The target is a PqqD family protein from a Flavobacteriales bacterium.

Target sequence: MAESRFVISKDCVAEKLDDELIVLNLSTGMYHQLNAIGVIIWGEIQRSNPSLQELIAELEQQFDVTDLDRDVREFVEDLLERDIIFKR

Starting minibinder: MKKKKIKDIEELGKLEKEGDKYILIVYVPEDIDPEILKKYSPEEIEELENGDVKDILEVIREAVKAIIKILNRNGIDVSKENIIVIIEELQ

Predicted structure:
Amino acid sequence: MAESRFVISKDCVAEKLDDELIVLNLSTGMYHQLNAIGVIIWGEIQRSNPSLQELIAELEQQFDVTDLDRDVREFVEDLLERDIIFKR
Amino acid sequence: MKKKKIKDIEELGKLEKEGDKYILIVYVPEDIDPEILKKYSPEEIEELENGDVKDILEVIREAVKAIIKILNRNGIDVSKENIIVIIEELQ
């Protein structure tokens, strides 16, 4: 209800290059390079359309760490700013 | 003191359409002079012995290949004959 969920824009298409990802946003014309960490976060967003808290919790569990909130939030904000993901 | 943060996403470039051609703008970091990169043809790149220049040009070549592959998979028919690659400094 209060927590938005993230979806990858239908205008974004991707090609994997080694352990990185090239993402072309057809609506903006921009293309981007995601490093290996970004690819992992991208993959989880694609898989589960998570809320921010679900995404943070999943990544903290996957990597057996705490305190990812700031880093994940900043990455999600970067994706939102570039129209690569949207809140639903 | 915080270390400089490594970004997990970077702007690699921009795609534009001009008539029946595609213009693929590739950004390079400010500490690399684009004029150095513009002096080499694909054939000259393969013969280079300067590893730093060759590595940068190969990264650009692989990025262009990836974008062409993406476009073709999505029904946008591009080839080396209808694409123009332009190198610019990252803005």
């Amino acid at each position: 209800m209060a927590e938005s969920r993230f979806v990858i824009s239908k205008d974004c298409v991707a090609e994997k290059l080694d352990d990185e990802l090239i993402v072309l946003n057809l609506s903006t014309g921009m293309y981007h390079q995601l490093n290996a960490i970004g690819v992992i976060i991208w993959g989880e967003i694609q898989r589960s359309n998570p809320s921010l808290q679900e995404l943070i919790a999943e990544l903290e569990q996957q990597f057996d760490v705490t305190d990812l909130d700031r880093d994940v939030r900043e990455f999600v904000e970067d994706l939102l700013e570039r129209d690569i993901i949207f809140k639903r | 003191m915080k270390k400089k943060k490594i970004k997990d996403i970077e702007e690699l470039g921009k795609l534009e359409k001009e008539g029946d051609k595609y213009i693929l703008i590739v950004y390079v970091p400010e500490d690399i002079d684009p004029e150095i990169l513009k002096k080499y043809s694909p054939e000259e790149i393969e013969e280079l012995e300067n590893g730093d220049v060759k590595d940068i040009l190969e990264v650009i070549r692989e990025a262009v290949k990836a974008i062409i592959k993406i476009l073709n998979r999505n029904g946008i028919d591009v080839s080396k004959e209808n694409i123009i690659v332009i190198i610019e400094e990252l803005q």

Every complex here is a computed model, and every binding outcome is a prediction drawn from those models, not a measurement.

We begin with Ile9→Lys + Glu10→Leu + Gly13→Leu in the binder's first strand. Predicted affinity is far lower, and the starting design remains the parent, our best design so far. In the parent, Ile9 rests against target His32, Leu34, Phe75 and Asp78, while Glu10 and Gly13 form backbone hydrogen bonds with target Gln33 and Tyr31. The variant cannot be placed reliably, and this step cannot separate the mutations' effects.

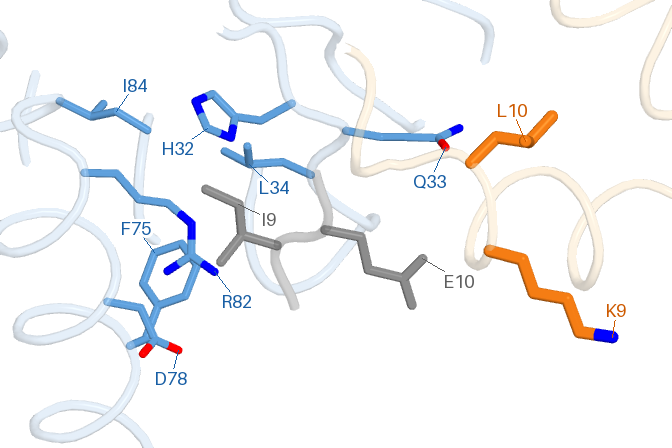
Ile9→Lys + Glu10→Leu, laid onto the parent's pose, with old side chains gray, new ones orange, and target residues including His32, Gln33, Leu34 and Phe75 blue. These views use one predicted model apiece and draw its polar contacts as dashes; the description keeps to bonds found in a majority of the models.

Next comes Ile6→Ser, in the loop before that strand. It outperforms the parent in silico and is carried forward. Isoleucine only grazes target Asn35, whereas serine lies against target Phe75 and makes a backbone hydrogen bond to Asp78. Binder Lys7 gains a salt bridge with target Asp71, and binder Glu11 reaches target His32. The smaller residue may let the loop settle better, even though binder Lys5 now approaches the like-charged target Arg82.

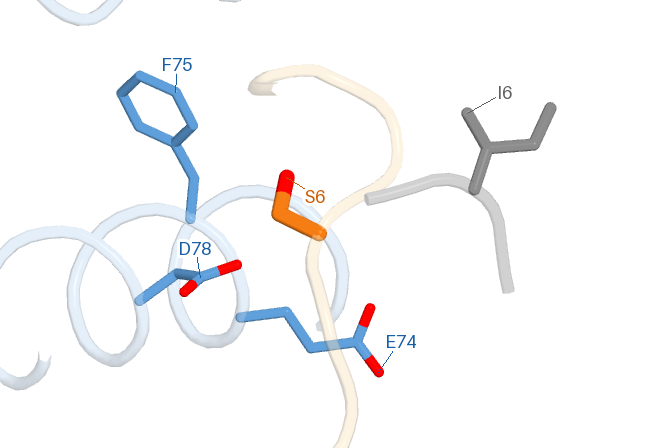
Ile6→Ser beside target Glu74, Phe75 and Asp78, with the old binder laid onto the new pose.

With Glu11→Pro, in the first strand, predicted affinity is essentially unchanged, so we keep the parent. Proline still touches target His32 but gives up glutamate's contact with Met30 and salt bridge with Arg82. The bridge from binder Lys7 to target Asp71 also disappears, suggesting that these charge pairs contribute little.

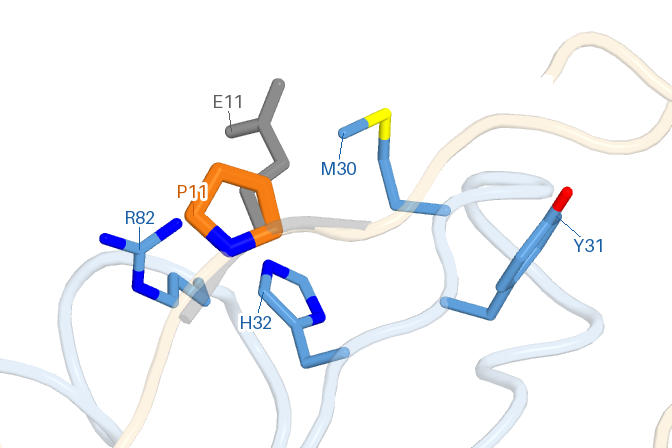
Glu11→Pro with target Met30, Tyr31, His32 and Arg82.

Now take Glu11→Ile + Gly13→Glu + Ile70→Gln. This is expected to be a much weaker binder, and we discard it. Besides altering the first strand, it puts a polar residue in the second helix, where Ile70 covers target Val13, Ala14, Glu15 and Leu24. Either region could be responsible, and there is no trustworthy pose to consult.

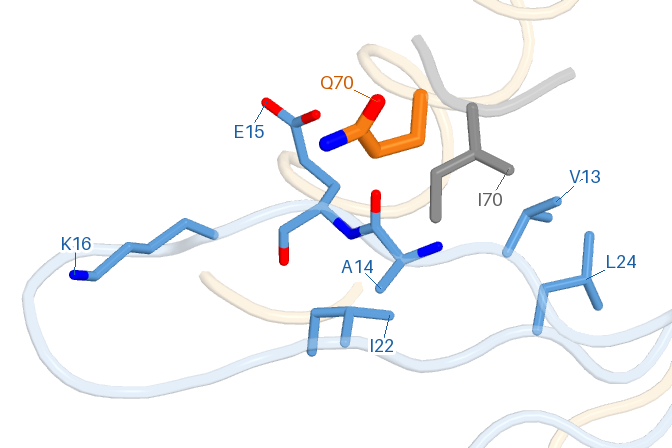
Ile70→Gln, superimposed on the parent's pose, near target Val13, Ala14, Glu15 and Leu24.

Leu15→Lys, further along the first strand, is inferior by the score and is dropped. The backbone hydrogen bond to target Gly29 survives, but the side chain's contact with target Leu24 is lost. The binder's own Leu24 also loses touch with target Tyr31. Backbone pairing alone seems insufficient here, with a nonpolar side chain better suited to the target's leucine.

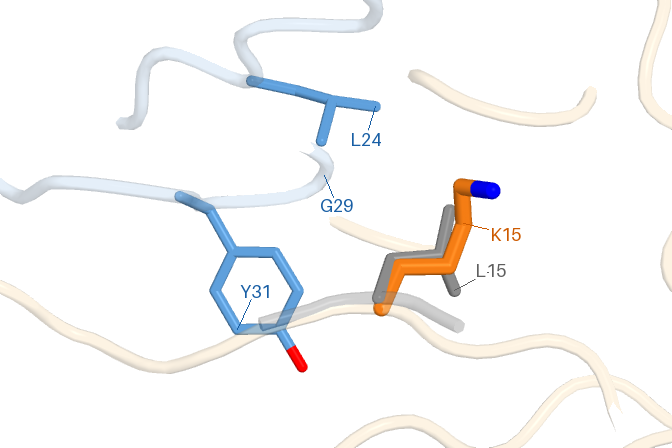
Leu15→Lys with target Leu24, Gly29 and Tyr31.

The next step is Gly13→Leu alone. It underperforms severely in silico, and the parent stays. Glycine pairs its backbone with target Tyr31, while the leucine variant has no dependable binding pose. Having no side chain probably lets glycine fit where the two chains come close. This mutation could by itself account for the loss in our opening step.

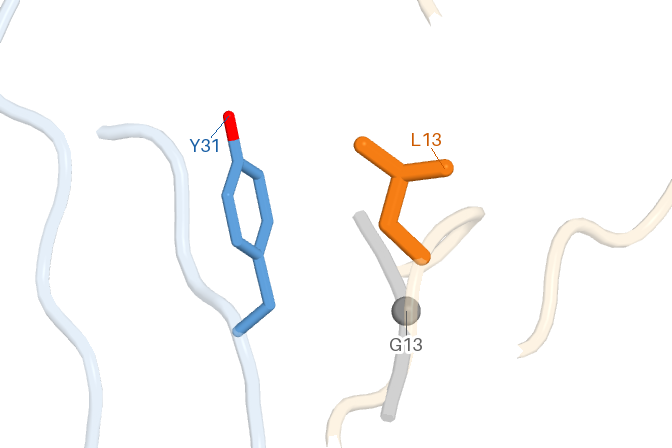
Gly13→Leu next to target Tyr31.

In the second strand, Val26→Ile is level with the parent by the score and is not adopted. The longer side chain turns a glancing contact with target Tyr31 into real packing, but binder Leu24 loses its contact with that tyrosine. One contact may simply replace another.

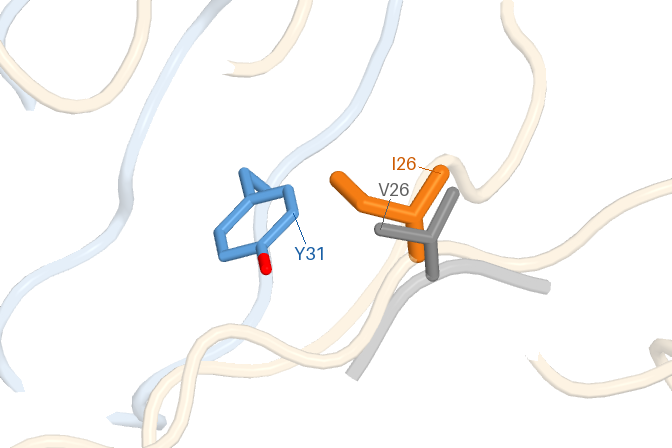
Val26→Ile next to target Tyr31.

Back in the loop, Asp8→Ile leaves predicted affinity about the same, and the parent stands. Isoleucine keeps the backbone hydrogen bond with target Asn35 and the contacts with Ile37 and Phe75, but loses aspartate's additional hydrogen bond to Asn35. Binder Ser6 also releases target Phe75 and Asp78. A better nonpolar match may offset those losses.

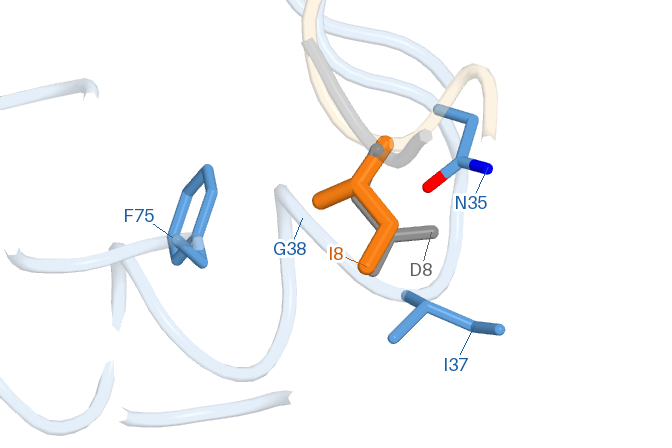
Asp8→Ile with target Asn35, Ile37, Gly38 and Phe75.

Ile9→Lys, now on its own, is predicted to destabilize the complex greatly and is rejected. Isoleucine's packing against target His32, Leu34, Phe75 and Asp78 gives way to marginal contact with Asp78 and Arg82, and binder Ser6 loses its hold on target Phe75 and Asp78. The likely reason is that this largely nonpolar site cannot repay the cost of burying a charge, even with an aspartate nearby.

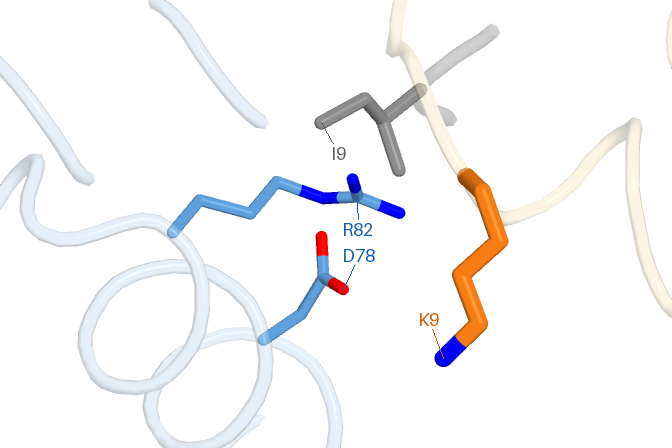
Ile9→Lys near target Asp78 and Arg82, with the old binder laid onto the new pose.

Lys3→Arg, near the binder's amino terminus, performs much like the parent in silico and is not kept. Lysine forms a salt bridge with target Glu81. Arginine retains it, adds bridges to target Glu77 and Asp78, and hydrogen-bonds to the backbone of Glu77. The extra contacts bring no evident benefit, perhaps because water competes well for such charged groups.

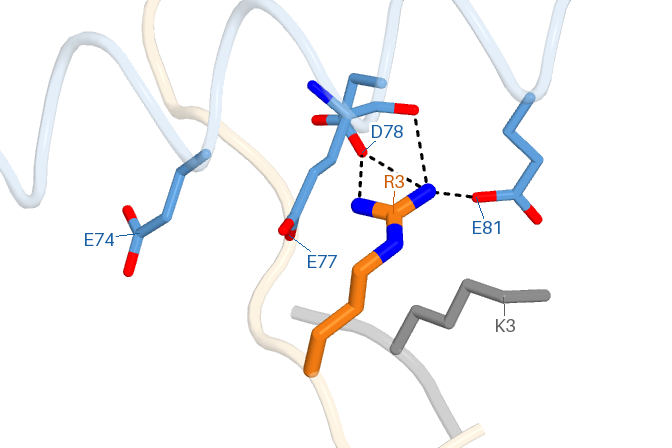
Lys3→Arg with target Glu74, Glu77, Asp78 and Glu81.

Glu62→Arg reverses a charge in the second helix. Predicted affinity holds steady, so the parent is unchanged. Both side chains lie against target Leu17, and arginine adds salt bridges to target Asp18 and Glu20. Again, more charge pairs do not translate into a better prediction.

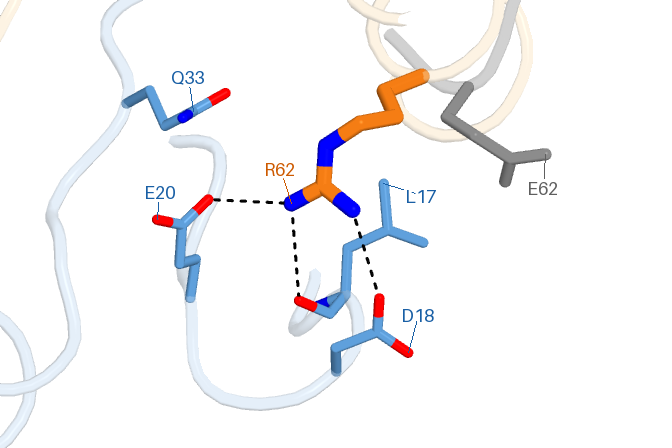
Glu62→Arg with target Leu17, Asp18, Glu20 and Gln33.

We turn to Ile9→Gly + Gly13→Leu + Ala66→Gly. The combination is far inferior by the score and is set aside, with no credible pose. It removes the side chain that sits against target Leu34 and Phe75, along with the helix methyl group touching target Glu15 and Ile22. Because Gly13→Leu is so damaging alone, we cannot tell what either new glycine costs.

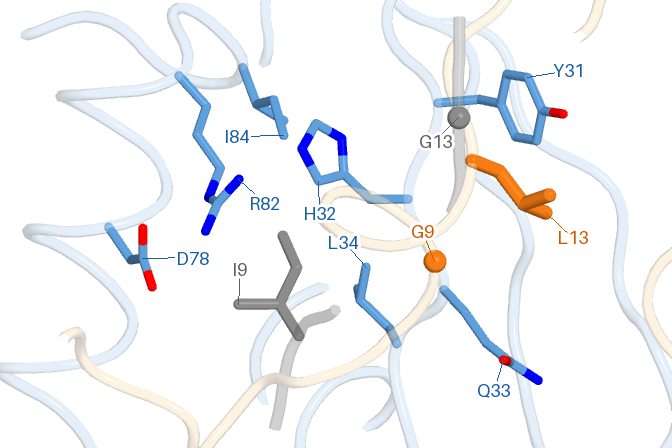
Ile9→Gly + Gly13→Leu, superimposed on the parent's pose, near target Tyr31, His32, Leu34 and Asp78.

Ile9→Leu + Ile70→Pro + Arg73→Tyr is expected to be a weaker binder, and we leave it behind. Leucine preserves isoleucine's contacts and also reaches target Leu79. In the helix, proline keeps target Val13 and Glu15 but loses Ala14 and Leu24, while tyrosine forfeits arginine's salt bridge to target Glu15. Since proline also tends to disrupt helices, the helix mutations are the likelier cause, though none is isolated.

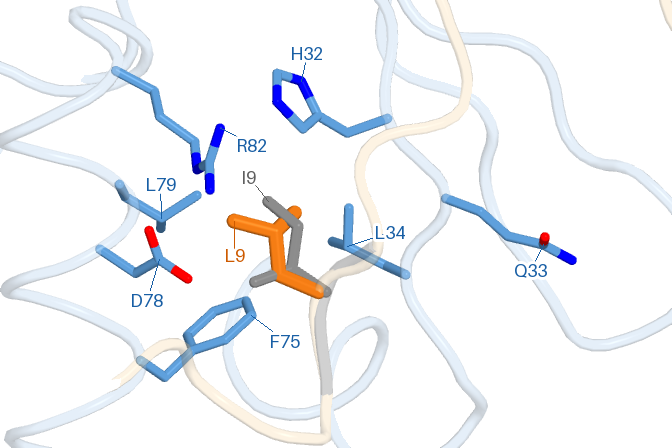
Ile9→Leu among target His32, Leu34, Phe75, Asp78 and Leu79.

For Lys4→Met + Leu12→Met + Ile70→Tyr, predicted affinity is much lower, and the parent remains. In the loop, Met4 loses lysine's contact with target Glu74 but escapes the like charge of target Arg70. In the strand, Met12 reproduces leucine's contacts with target Tyr31, His32 and Gln33. Binder Tyr70 touches target Val13 and Leu26, abandoning Ala14, Glu15 and Leu24. A poorly fitting ring is a plausible explanation, but the methionines may contribute.

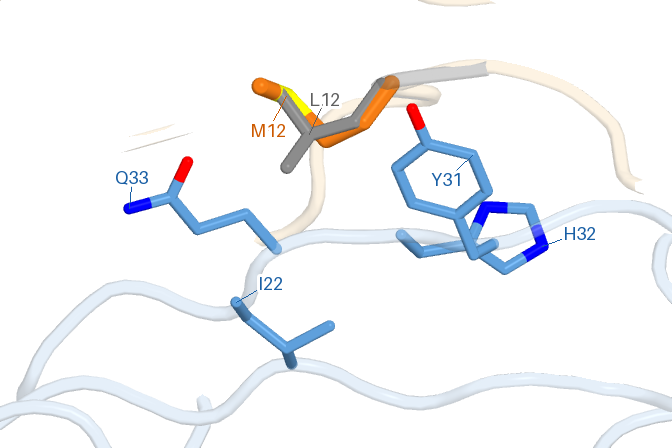
Leu12→Met with target Ile22, Tyr31, His32 and Gln33.

Ala63→Ile, in the second helix, is predicted to stabilize the complex and becomes the new parent. Alanine has no consistent contact with the target, whereas isoleucine reaches target Ile22. Binder Leu12 also gains contact with that residue, while binder Ala66 loses it. The larger branched side chain appears to fill spare room beside a nonpolar surface.

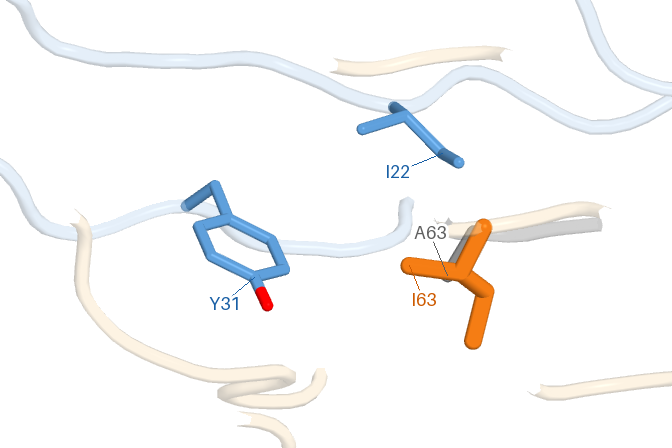
Ala63→Ile with target Ile22 and Tyr31.

Ser6→Gly + Asp8→Lys + Lys80→Glu, all in loops, is superior by the score and is carried forward. Glycine gives up serine's contacts with target Glu74, Phe75 and Asp78. Binder Lys8 keeps the backbone hydrogen bond with target Asn35 and the packing against Ile37 and Phe75, trading aspartate's other Asn35 contacts for one with target Ile41. Binder position 80 has no lasting target contact before or after. Lysine's long hydrocarbon stem may help, but the gain belongs to the combination.

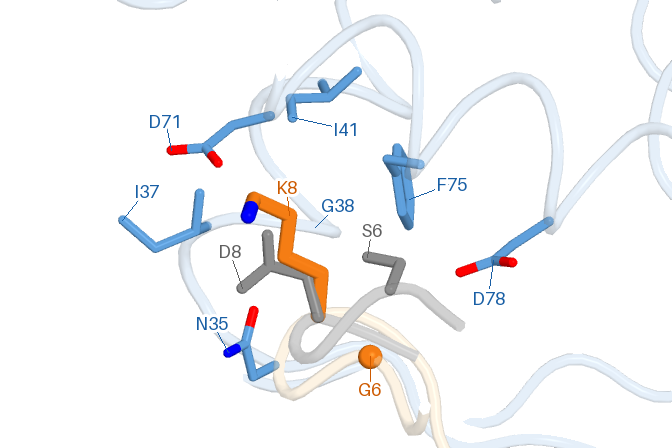
Asp8→Lys + Ser6→Gly near target Asn35, Ile37, Ile41, Phe75 and Asp78.

Ile9→Lys + Gly13→Lys + Lys14→Glu underperforms by a wide margin in silico and is not retained. In the parent, these strand residues meet the target's Leu34 and Phe75 site, Tyr31 and Met30, respectively, but the variant finds no convincing pose. Ile9→Lys is already very costly alone, and lysine at binder position 13 probably crowds the strand. The effect of Lys14→Glu remains unknown.

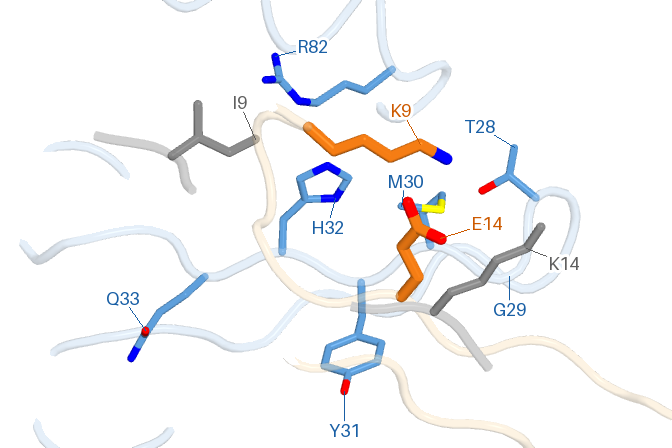
Ile9→Lys + Lys14→Glu, superimposed on the parent's pose, near target Met30, Tyr31, His32 and Arg82.

The best design overall differs from the start by Ile6→Gly + Asp8→Lys + Ala63→Ile + Lys80→Glu. Its predicted affinity is far higher than the starting design's, and its interface is modeled with confidence.

Final minibinder: MKKKKGKKIEELGKLEKEGDKYILIVYVPEDIDPEILKKYSPEEIEELENGDVKDILEVIREIVKAIIKILNRNGIDVSEENIIVIIEELQ

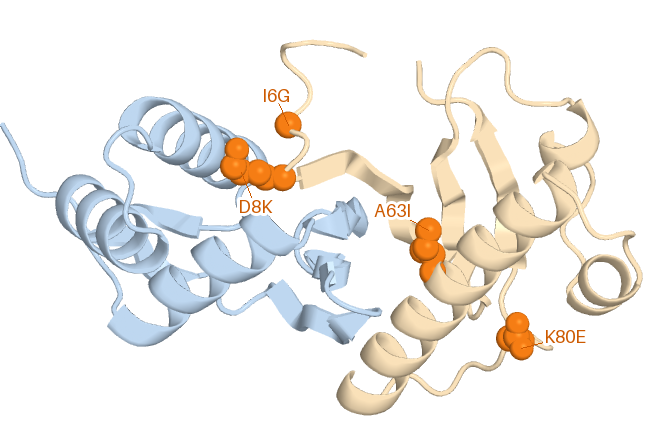
The whole final complex, with the target pale blue, the binder pale orange, and side chains that differ from the start as orange spheres.

So what does this target want? The predictions favor a binder whose first strand and preceding loop pair with the target's backbone at Gly29, Tyr31, Gln33 and Asn35. Along that strand, they favor glycine at position 13 and a nonpolar side chain such as isoleucine at position 9, facing target Leu34 and Phe75. Binder Leu15 covers target Leu24, and binder Leu12 lies over target Tyr31, His32 and Gln33. The loop is more forgiving: binder position 8 accepts aspartate, isoleucine or lysine, each keeping its backbone bond to target Asn35.

From the second helix, the predictions favor aliphatic side chains over target Val13, Ile22 and Leu24. Binder Ile67 and Ile70 supply that packing, and every combination replacing Ile70 fares worse, although none tests it alone. Isoleucine at binder position 63 helps, but its contact with target Ile22 does not persist in the final model, so the reason is tentative.

The predictions argue against bulk at binder position 13 and lysine at positions 9 or 15, and extra salt bridges from positions 3 and 62 earn no clear gain. Above all, they favor a closely paired strand with well-fitted nonpolar packing around it.